The target, damage-inducible protein DinB: MGQVEAFMQEWLRHRRVLEELLQPIKTEHMDFKPWDNAMTLSELTLHVAYWSKAFVTLVKTGVNDFAKLVAEEPRASVYQTMDEIRQTVSQWTEETKQAFSTLRPEDLEVVNVSQHPNFRGPRKLFLQMMRDHEIHHKGQLFIYARMVGVKEVPFFIRL

The starting design, a 63-residue minibinder: MTRDEFRDAVVKALKEALSEDEAEIVFGRILWSDPPGALELFEEGEPITVESIRRAVKKYRAQ

Here is the predicted structure of the unmutated complex.
């Protein structure tokens, strides 16, 4: 299994759990947030799914046009139901898999020079950051799910 | 200020004036890893401008 395929498979083990976690969540929970400045449940869900796809694309392009990347993150207000959110996450899962399929092994070894430590080094760091970011926010969503009344949550990683 | 209004202000600052280094910090701290914490770098009611974002970047770097 090549390095790109291995990264994708490790990410999918977490994405599949995210998709399963969303199943019992109801539309009335979309605007839930645990404190005043927190993301809502729908905002957090869209945030993690969007940026996972974006970071895979950055392996090909490098980091450019931050304003465009930020502006393109979807607004939760566009979605009326949790079914729409789940369908969007599912669609972006497939688009992210497609983005992985465009990567070549040499794309991972392109070196970024940056004063910010998070962007310094070989571009494979974007895949590592993407997986870590997915895991990080998925962990937050486990807490959100509990707070809105979900009693049974999935195992934290898909085998 | 709503999260969407905050994001729009940051997009404007990114387009108008921020250096590449400042843009990387705004992305990493303000927008990607801890969006709720990013709002806490600003005083309630403070306008989000290139200057206030630069102050926030300096404050973040001092940590």
């Amino acid at each position: 299994m090549g390095q790109v395929e291995a990264f994708m498979q490790e990410w999918l083990r977490h994405r599949r759990v995210l998709e399963e976690l969303l199943q019992p969540i109801k539309t009335e929970h979309m605007d839930f947030k645990p404190w005043d400045n927190a993301m809502t449940l729908s905002e957090l869900t869209l945030h993690v799914a969007y940026w996972s796809k974006a970071f895979v694309t950055l392996v090909k392009t490098g980091v450019n046009d931050f304003a465009k990347l930020v502006a393109e993150e979807p607004r939760a207000s566009v979605y009326q139901t949790m079914d729409e959110i789940r369908q969007t996450v599912s669609q972006w899962t497939e688009e992210t898999k497609q983005a992985f399929s465009t990567l070549r092994p040499e794309d991972l070894e392109v070196v970024n020079v940056s004063q910010h430590p998070n962007f310094r080094g070989p571009r494979k760091l974007f895949l590592q950051m993407m997986r870590d970011h997915e895991i990080h926010h998925k962990g937050q969503l486990f807490i959100y799910a509990r707070m809105v009344g979900v009693k049974e949550v999935p195992f934290f990683i898909r085998l | 200020m709503t999260r969407d209004e905050f994001r729009d202000a940051v997009v404007k600052a990114l387009k108008e004036a921020l250096s590449e280094d400042e843009a990387e910090i705004v992305f990493g701290r303000i927008l990607w890893s801890d969006p709720p914490g990013a709002l806490e770098l600003f005083e309630e009611g403070e306008p989000i401008t290139v200057e206030s974002i630069r102050r926030a970047v300096k404050k973040y770097r001092a940590q």

The site on DinB combines a hydrophobic patch (Trp51, Phe55, Phe66, Val70, Phe119) with several histidines and the charged Glu73 and Arg75. The binder meets it with two helices and a loop. Every structure and binding effect described here is computed rather than measured. Each mutant is built on the baseline, the best design so far, and compared with it.

Is D21E predicted to bind better or worse than the starting baseline? Worse. Asp21, in the binder's second helix, rests against target Gln115. Glutamate keeps the charge and adds a methylene, yet the mutant cannot be placed reliably, so the cause is unclear.

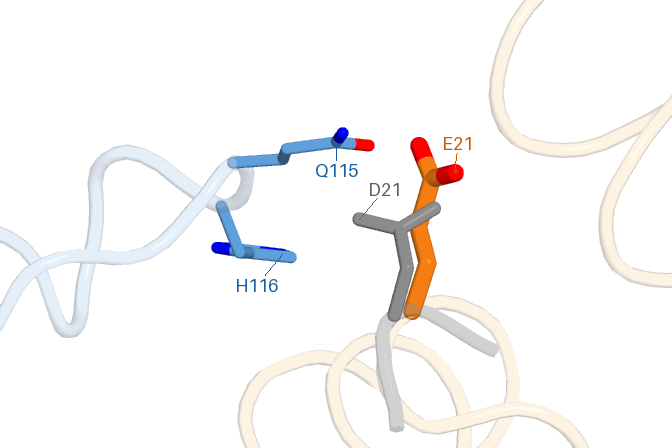
D21E overlaid on the earlier pose near target Gln115 and His116, with the old side chain gray, the new one orange and target residues blue. In every panel, a dashed line is a polar contact in that particular model; only those that persist from model to model count as bonds in the text.

Does R7L+I30H show enhanced predicted affinity? No, diminished. In the first helix, Arg7 touches target Val70 and makes a salt bridge and hydrogen bond with Glu73, while binder Ile30, in the second, has no steady partner. Leucine cannot supply those polar links, but the mutant's pose is uncertain and either substitution could be responsible.

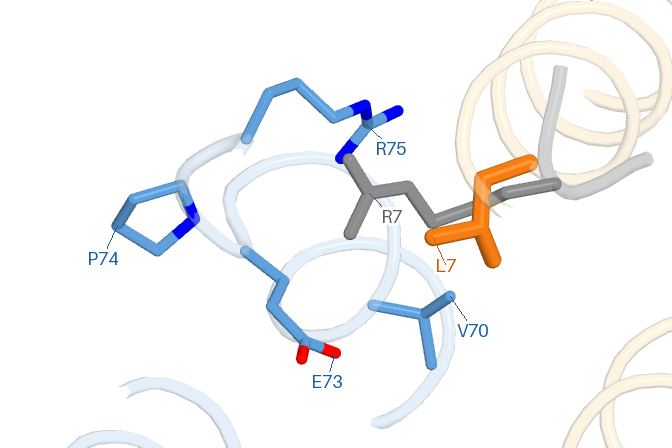
R7L beside target Val70, Glu73, Pro74 and Arg75.

Does D4L+P35E lose affinity? Yes, computed affinity falls. First-helix Asp4 lies against target Arg75, and loop residue Pro35 against target Met39. Removing a charge near arginine or adding one near methionine might hurt, though no dependable pose emerges to distinguish them.

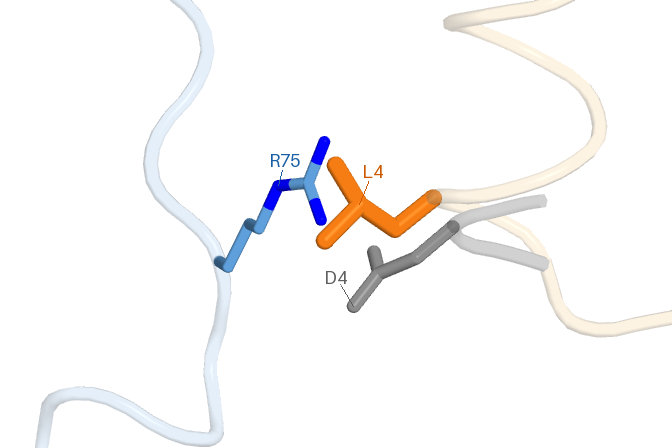
D4L overlaid on the earlier pose beside target Arg75.

Should we expect L31F+S33G to bind better or worse? Worse. In the second helix, Leu31 contacts target Val70, and Ser33 grazes target His136 and His137. Glycine may loosen the helix, or phenylalanine may fit poorly; with the binding mode unresolved, both remain possible.

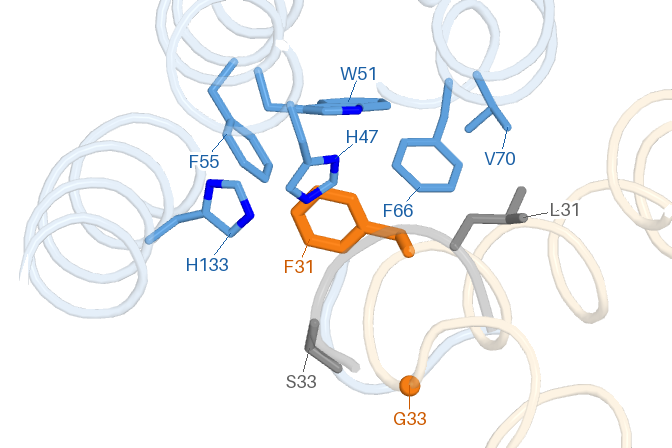
L31F+S33G among target His47, Trp51, Phe55, Phe66, Val70 and His133.

Does D8Q+E24Q enhance modelled affinity? No, it reduces it. First-helix Asp8 forms a salt bridge with target Arg75. Second-helix Glu24 lies against target Phe66, His116 and Phe119 and hydrogen-bonds to Ser114. One or both charges may matter, but the mutant has no trustworthy pose.

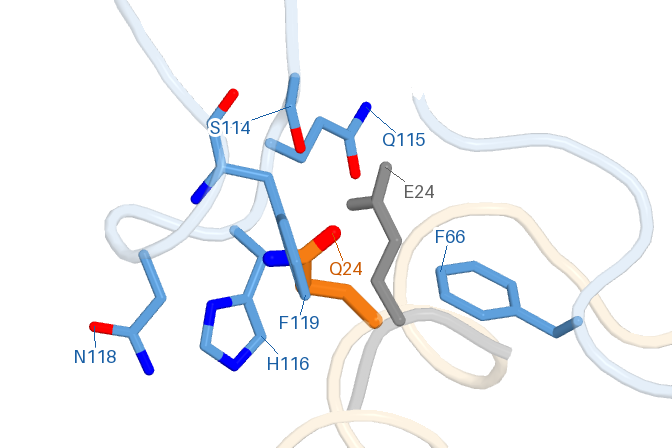
E24Q overlaid on the earlier pose near target Phe66, Ser114, His116 and Phe119.

Does L31W lose affinity? No, it makes a large predicted gain and becomes the baseline. Tryptophan keeps leucine's contact with target Val70 and also reaches Glu73, forming a hydrogen bond. Its broad ring and NH donor probably suit this border between nonpolar and charged surface. Binder Arg7 gives up its packing and hydrogen bond with Glu73, while binder Arg3 gains a hydrogen bond to target His47.

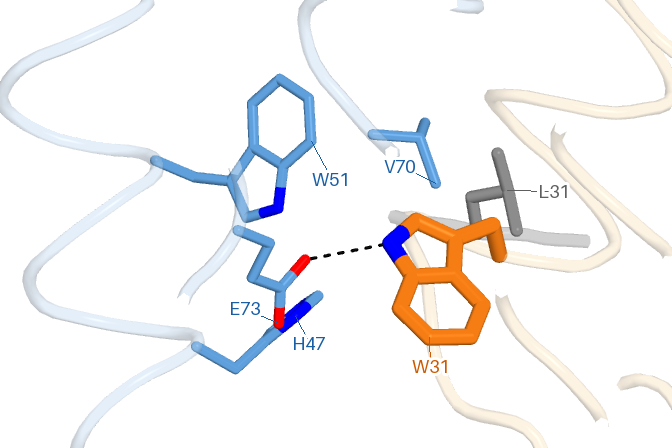
L31W with target His47, Trp51, Val70 and Glu73.

With Trp31 in place, is R3V+L39Y predicted to bind better or worse? Far worse. First-helix Arg3 touches target Met39 and Glu43, hydrogen-bonds to His47 and pairs with Glu73; binder Leu39, in the loop, meets target Asn37. Valine lacks arginine's reach and charge, a plausible cost, though the pose is uncertain and tyrosine may contribute.

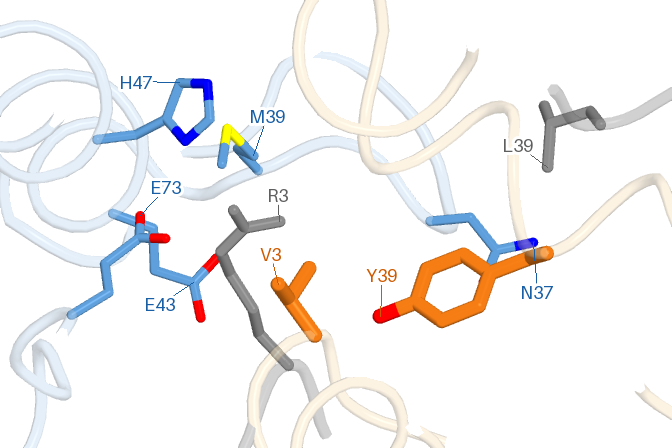
R3V+L39Y near target Asn37, Met39, Glu43, His47 and Glu73.

Does R7E+E24D show enhanced computed affinity? No, it is greatly diminished. Binder Arg7 lies on target Val70 and Ala71 near Arg75, and binder Glu24 on target His116. Reversing the charge near Arg75 might seem helpful, but combined with the shorter acid at 24 it yields no reliable complex.

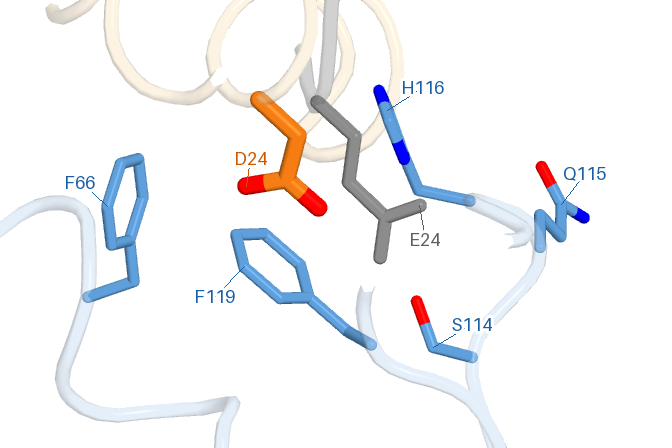
E24D near target Phe66, Ser114, Gln115, His116 and Phe119.

Does G28L+P35N lose affinity? No, predicted affinity rises, and both substitutions join the baseline. Second-helix Gly28 has no lasting contact, whereas leucine reaches target Asn118 and Phe119. In the loop, Asn35 keeps proline's contact with target Met39 and adds hydrogen bonds to its backbone and to target Gln140 and Tyr144. Added packing, added polar bonding or both could explain the gain.

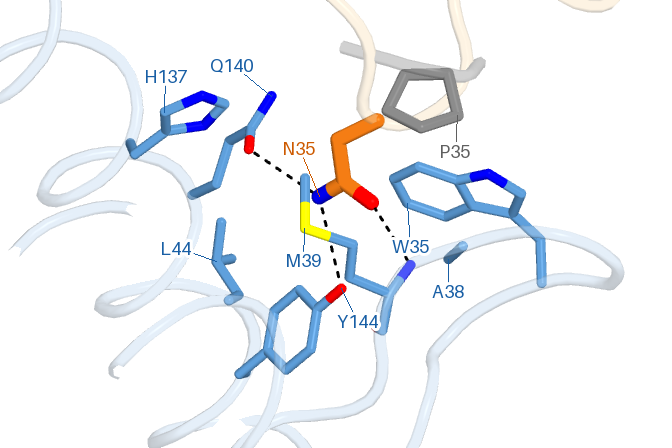
P35N among target residues including Met39, Gln140 and Tyr144.

Should E24D alone bind better or worse than this new baseline? Far worse, by prediction. Binder Glu24 now rests against target His116, Asn118 and Phe119 and hydrogen-bonds to Asn118. Aspartate holds none of these contacts. Since the charge is unchanged, reach is the likely requirement.

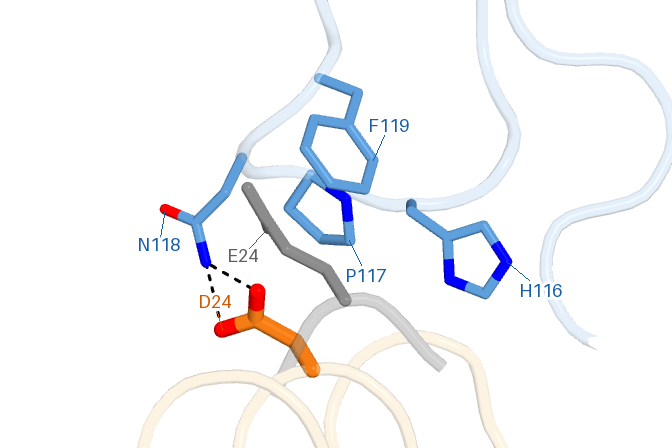
E24D with target His116, Pro117, Asn118 and Phe119.

Does I30Y enhance predicted affinity? No, it lowers it sharply. Neither side chain at binder position 30 consistently touches the target. Elsewhere, binder Leu14 loses target Val70 and binder Glu20 loses its packing on target Gln115, but other contacts form, so the contacts do not readily explain the drop.

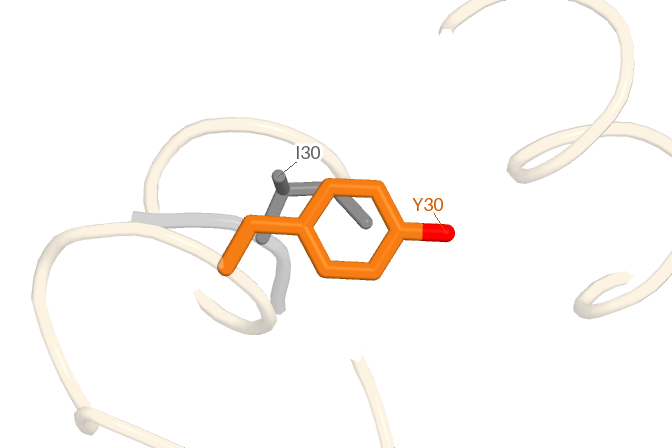
I30Y, with no target residue close enough to draw.

Does K15N cost affinity? Yes, the computed loss is large. First-helix Lys15 leans on target Ala67, probably through its long hydrocarbon stem, and the shorter, polar asparagine loses that contact. Binder Asn35 also loses its hydrogen bond to target Gln140.

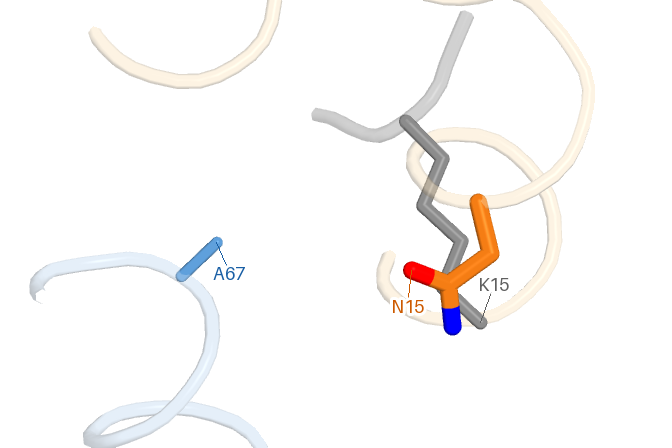
K15N beside target Ala67.

Is W32F+S33Q expected to bind better or worse? Far worse. Second-helix Trp32 nestles among target Trp51, Phe55, Met129 and His133, while binder Ser33 only brushes target His136. A smaller ring may fill that space less well, but the mutant cannot be confidently positioned, and glutamine may share the blame.

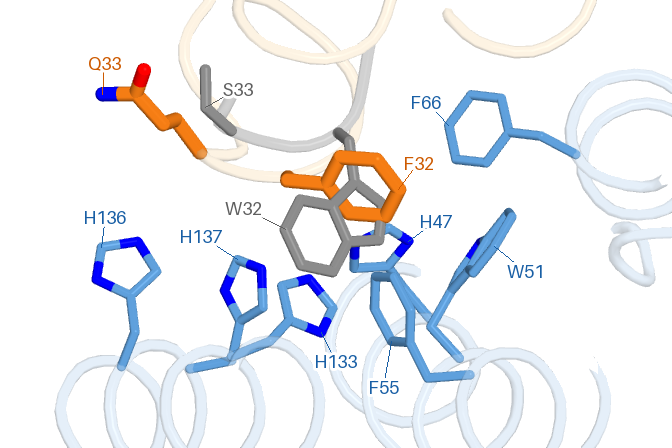
W32F+S33Q near target Trp51, Phe55, His133 and His136.

Does I30Y+S33Q show enhanced modelled affinity? No, it is much diminished. Neither new side chain engages the target steadily, and the originals hardly do. The binder shifts, its Arg3 leaving target Glu43 and its Val11 leaving target Val70. I30Y is already damaging alone, so the effect of S33Q remains unknown.

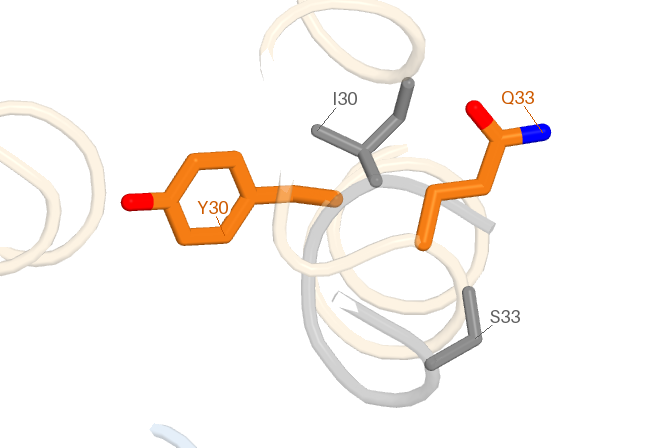
I30Y+S33Q, with no target residue near enough to show.

Does I30Y+W32F lose affinity? Yes, predicted affinity falls steeply. Binder Tyr30 just skims target Asn37. Binder Phe32 retains target Trp51, Phe55 and His133, and trades Met129 for His47 and Phe66. Phenylalanine can evidently occupy the patch, but with I30Y present its own cost cannot be judged.

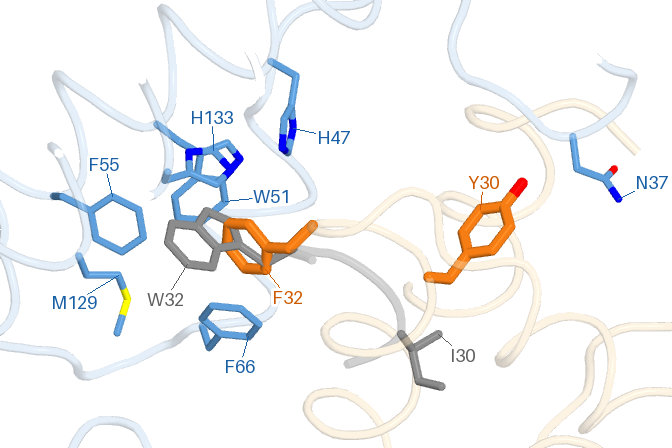
I30Y+W32F near target Asn37, Trp51, Phe55, Met129 and His133.

Is K15A predicted to bind better or worse? Worse. Alanine keeps only a glancing contact with target Ala67, and binder Asn35 loses its hydrogen bond to the backbone of target Met39. Together with K15N, this suggests that lysine's length is useful here.

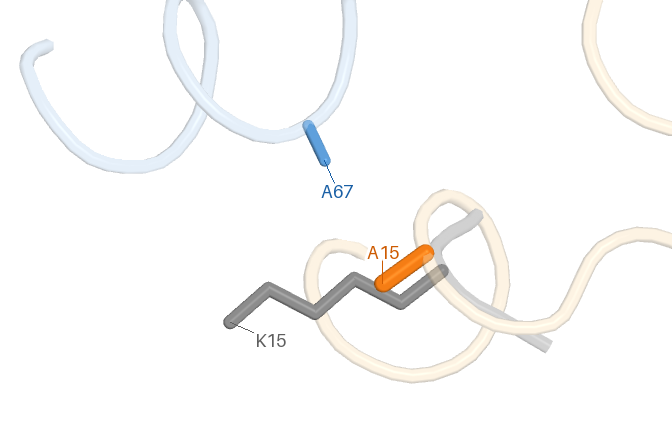
K15A beside target Ala67.

Does L14I enhance computed affinity? No, it diminishes it. First-helix Leu14 spans target Phe66, Ala67 and Val70, whereas isoleucine misses Val70. The two are equally large and both nonpolar, so the position of the branch probably matters.

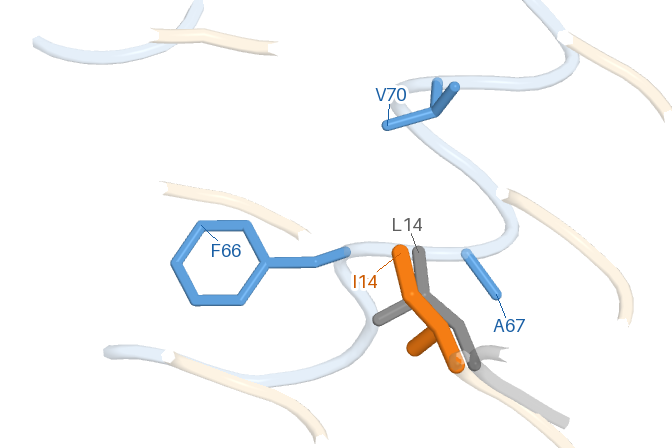
L14I with target Phe66, Ala67 and Val70.

Does E20H lose affinity? Yes, a large loss is predicted. Second-helix Glu20 packs against and hydrogen-bonds with target Gln115 and His116. A mostly neutral ring may be a poor stand-in for a flexible acid at this target loop, although no convincing pose shows how.

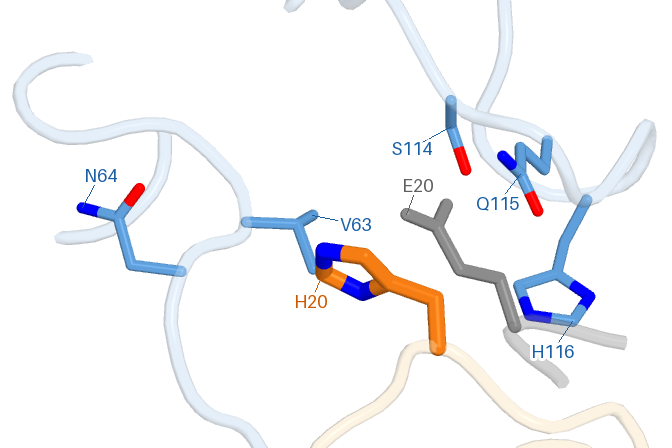
E20H near target Ser114, Gln115 and His116.

Should we expect F27L to bind better or worse? Far worse. Second-helix Phe27 contacts target Trp51, Phe55, Phe66, Val70 and Phe119; leucine keeps only Phe66. Binder Trp31 and Trp32 pick up contacts in the patch, but apparently cannot replace the broad ring at 27.

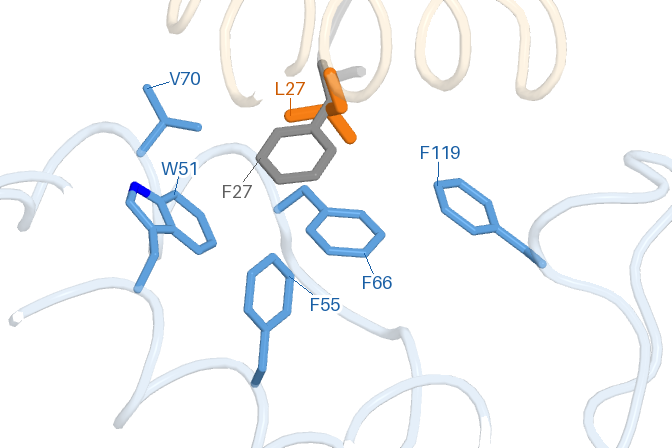
F27L among target Trp51, Phe55, Phe66, Val70 and Phe119.

The best design overall is G28L+L31W+P35N, with a confidently modelled interface and far better predicted binding than the start: MTRDEFRDAVVKALKEALSEDEAEIVFLRIWWSDNPGALELFEEGEPITVESIRRAVKKYRAQ

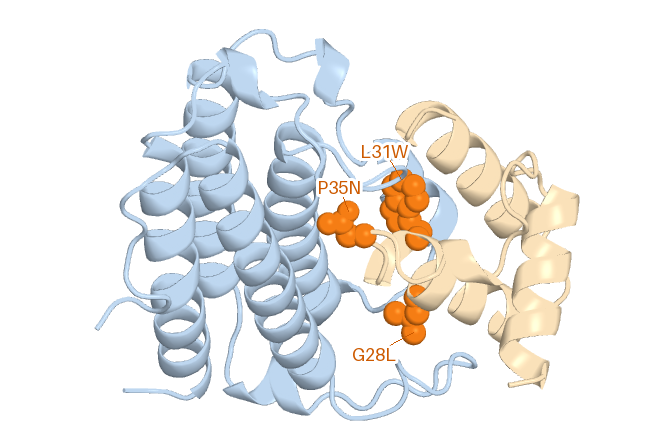
The final complex, with the target pale blue, the binder pale orange and the side chains changed by G28L+L31W+P35N as orange spheres.

The predictions favor a binder that covers DinB's hydrophobic patch with large rings from its second helix. The clearest evidence is for Phe27, and for Trp31, which also donates a hydrogen bond to target Glu73. Binder Trp32 sits in the same patch, though it is never changed alone. Nonpolar Leu28 and hydrogen-bonding Asn35 are favored as a pair.

Around this core, the predictions favor glutamates at binder positions 20 and 24, reaching the target loop from Gln115 to Phe119, and binder Leu14 and Lys15 against the target helix around Ala67. Binder Arg3 complements target Glu73, and binder Asp4 and Asp8 complement target Arg75, though their individual contributions are untested. The changes to avoid are shortening binder residues 15 or 24, moving the branch at 14, replacing the ring at 27 with leucine, and putting histidine at 20 or tyrosine at 30, even though position 30 makes no steady contact with the target.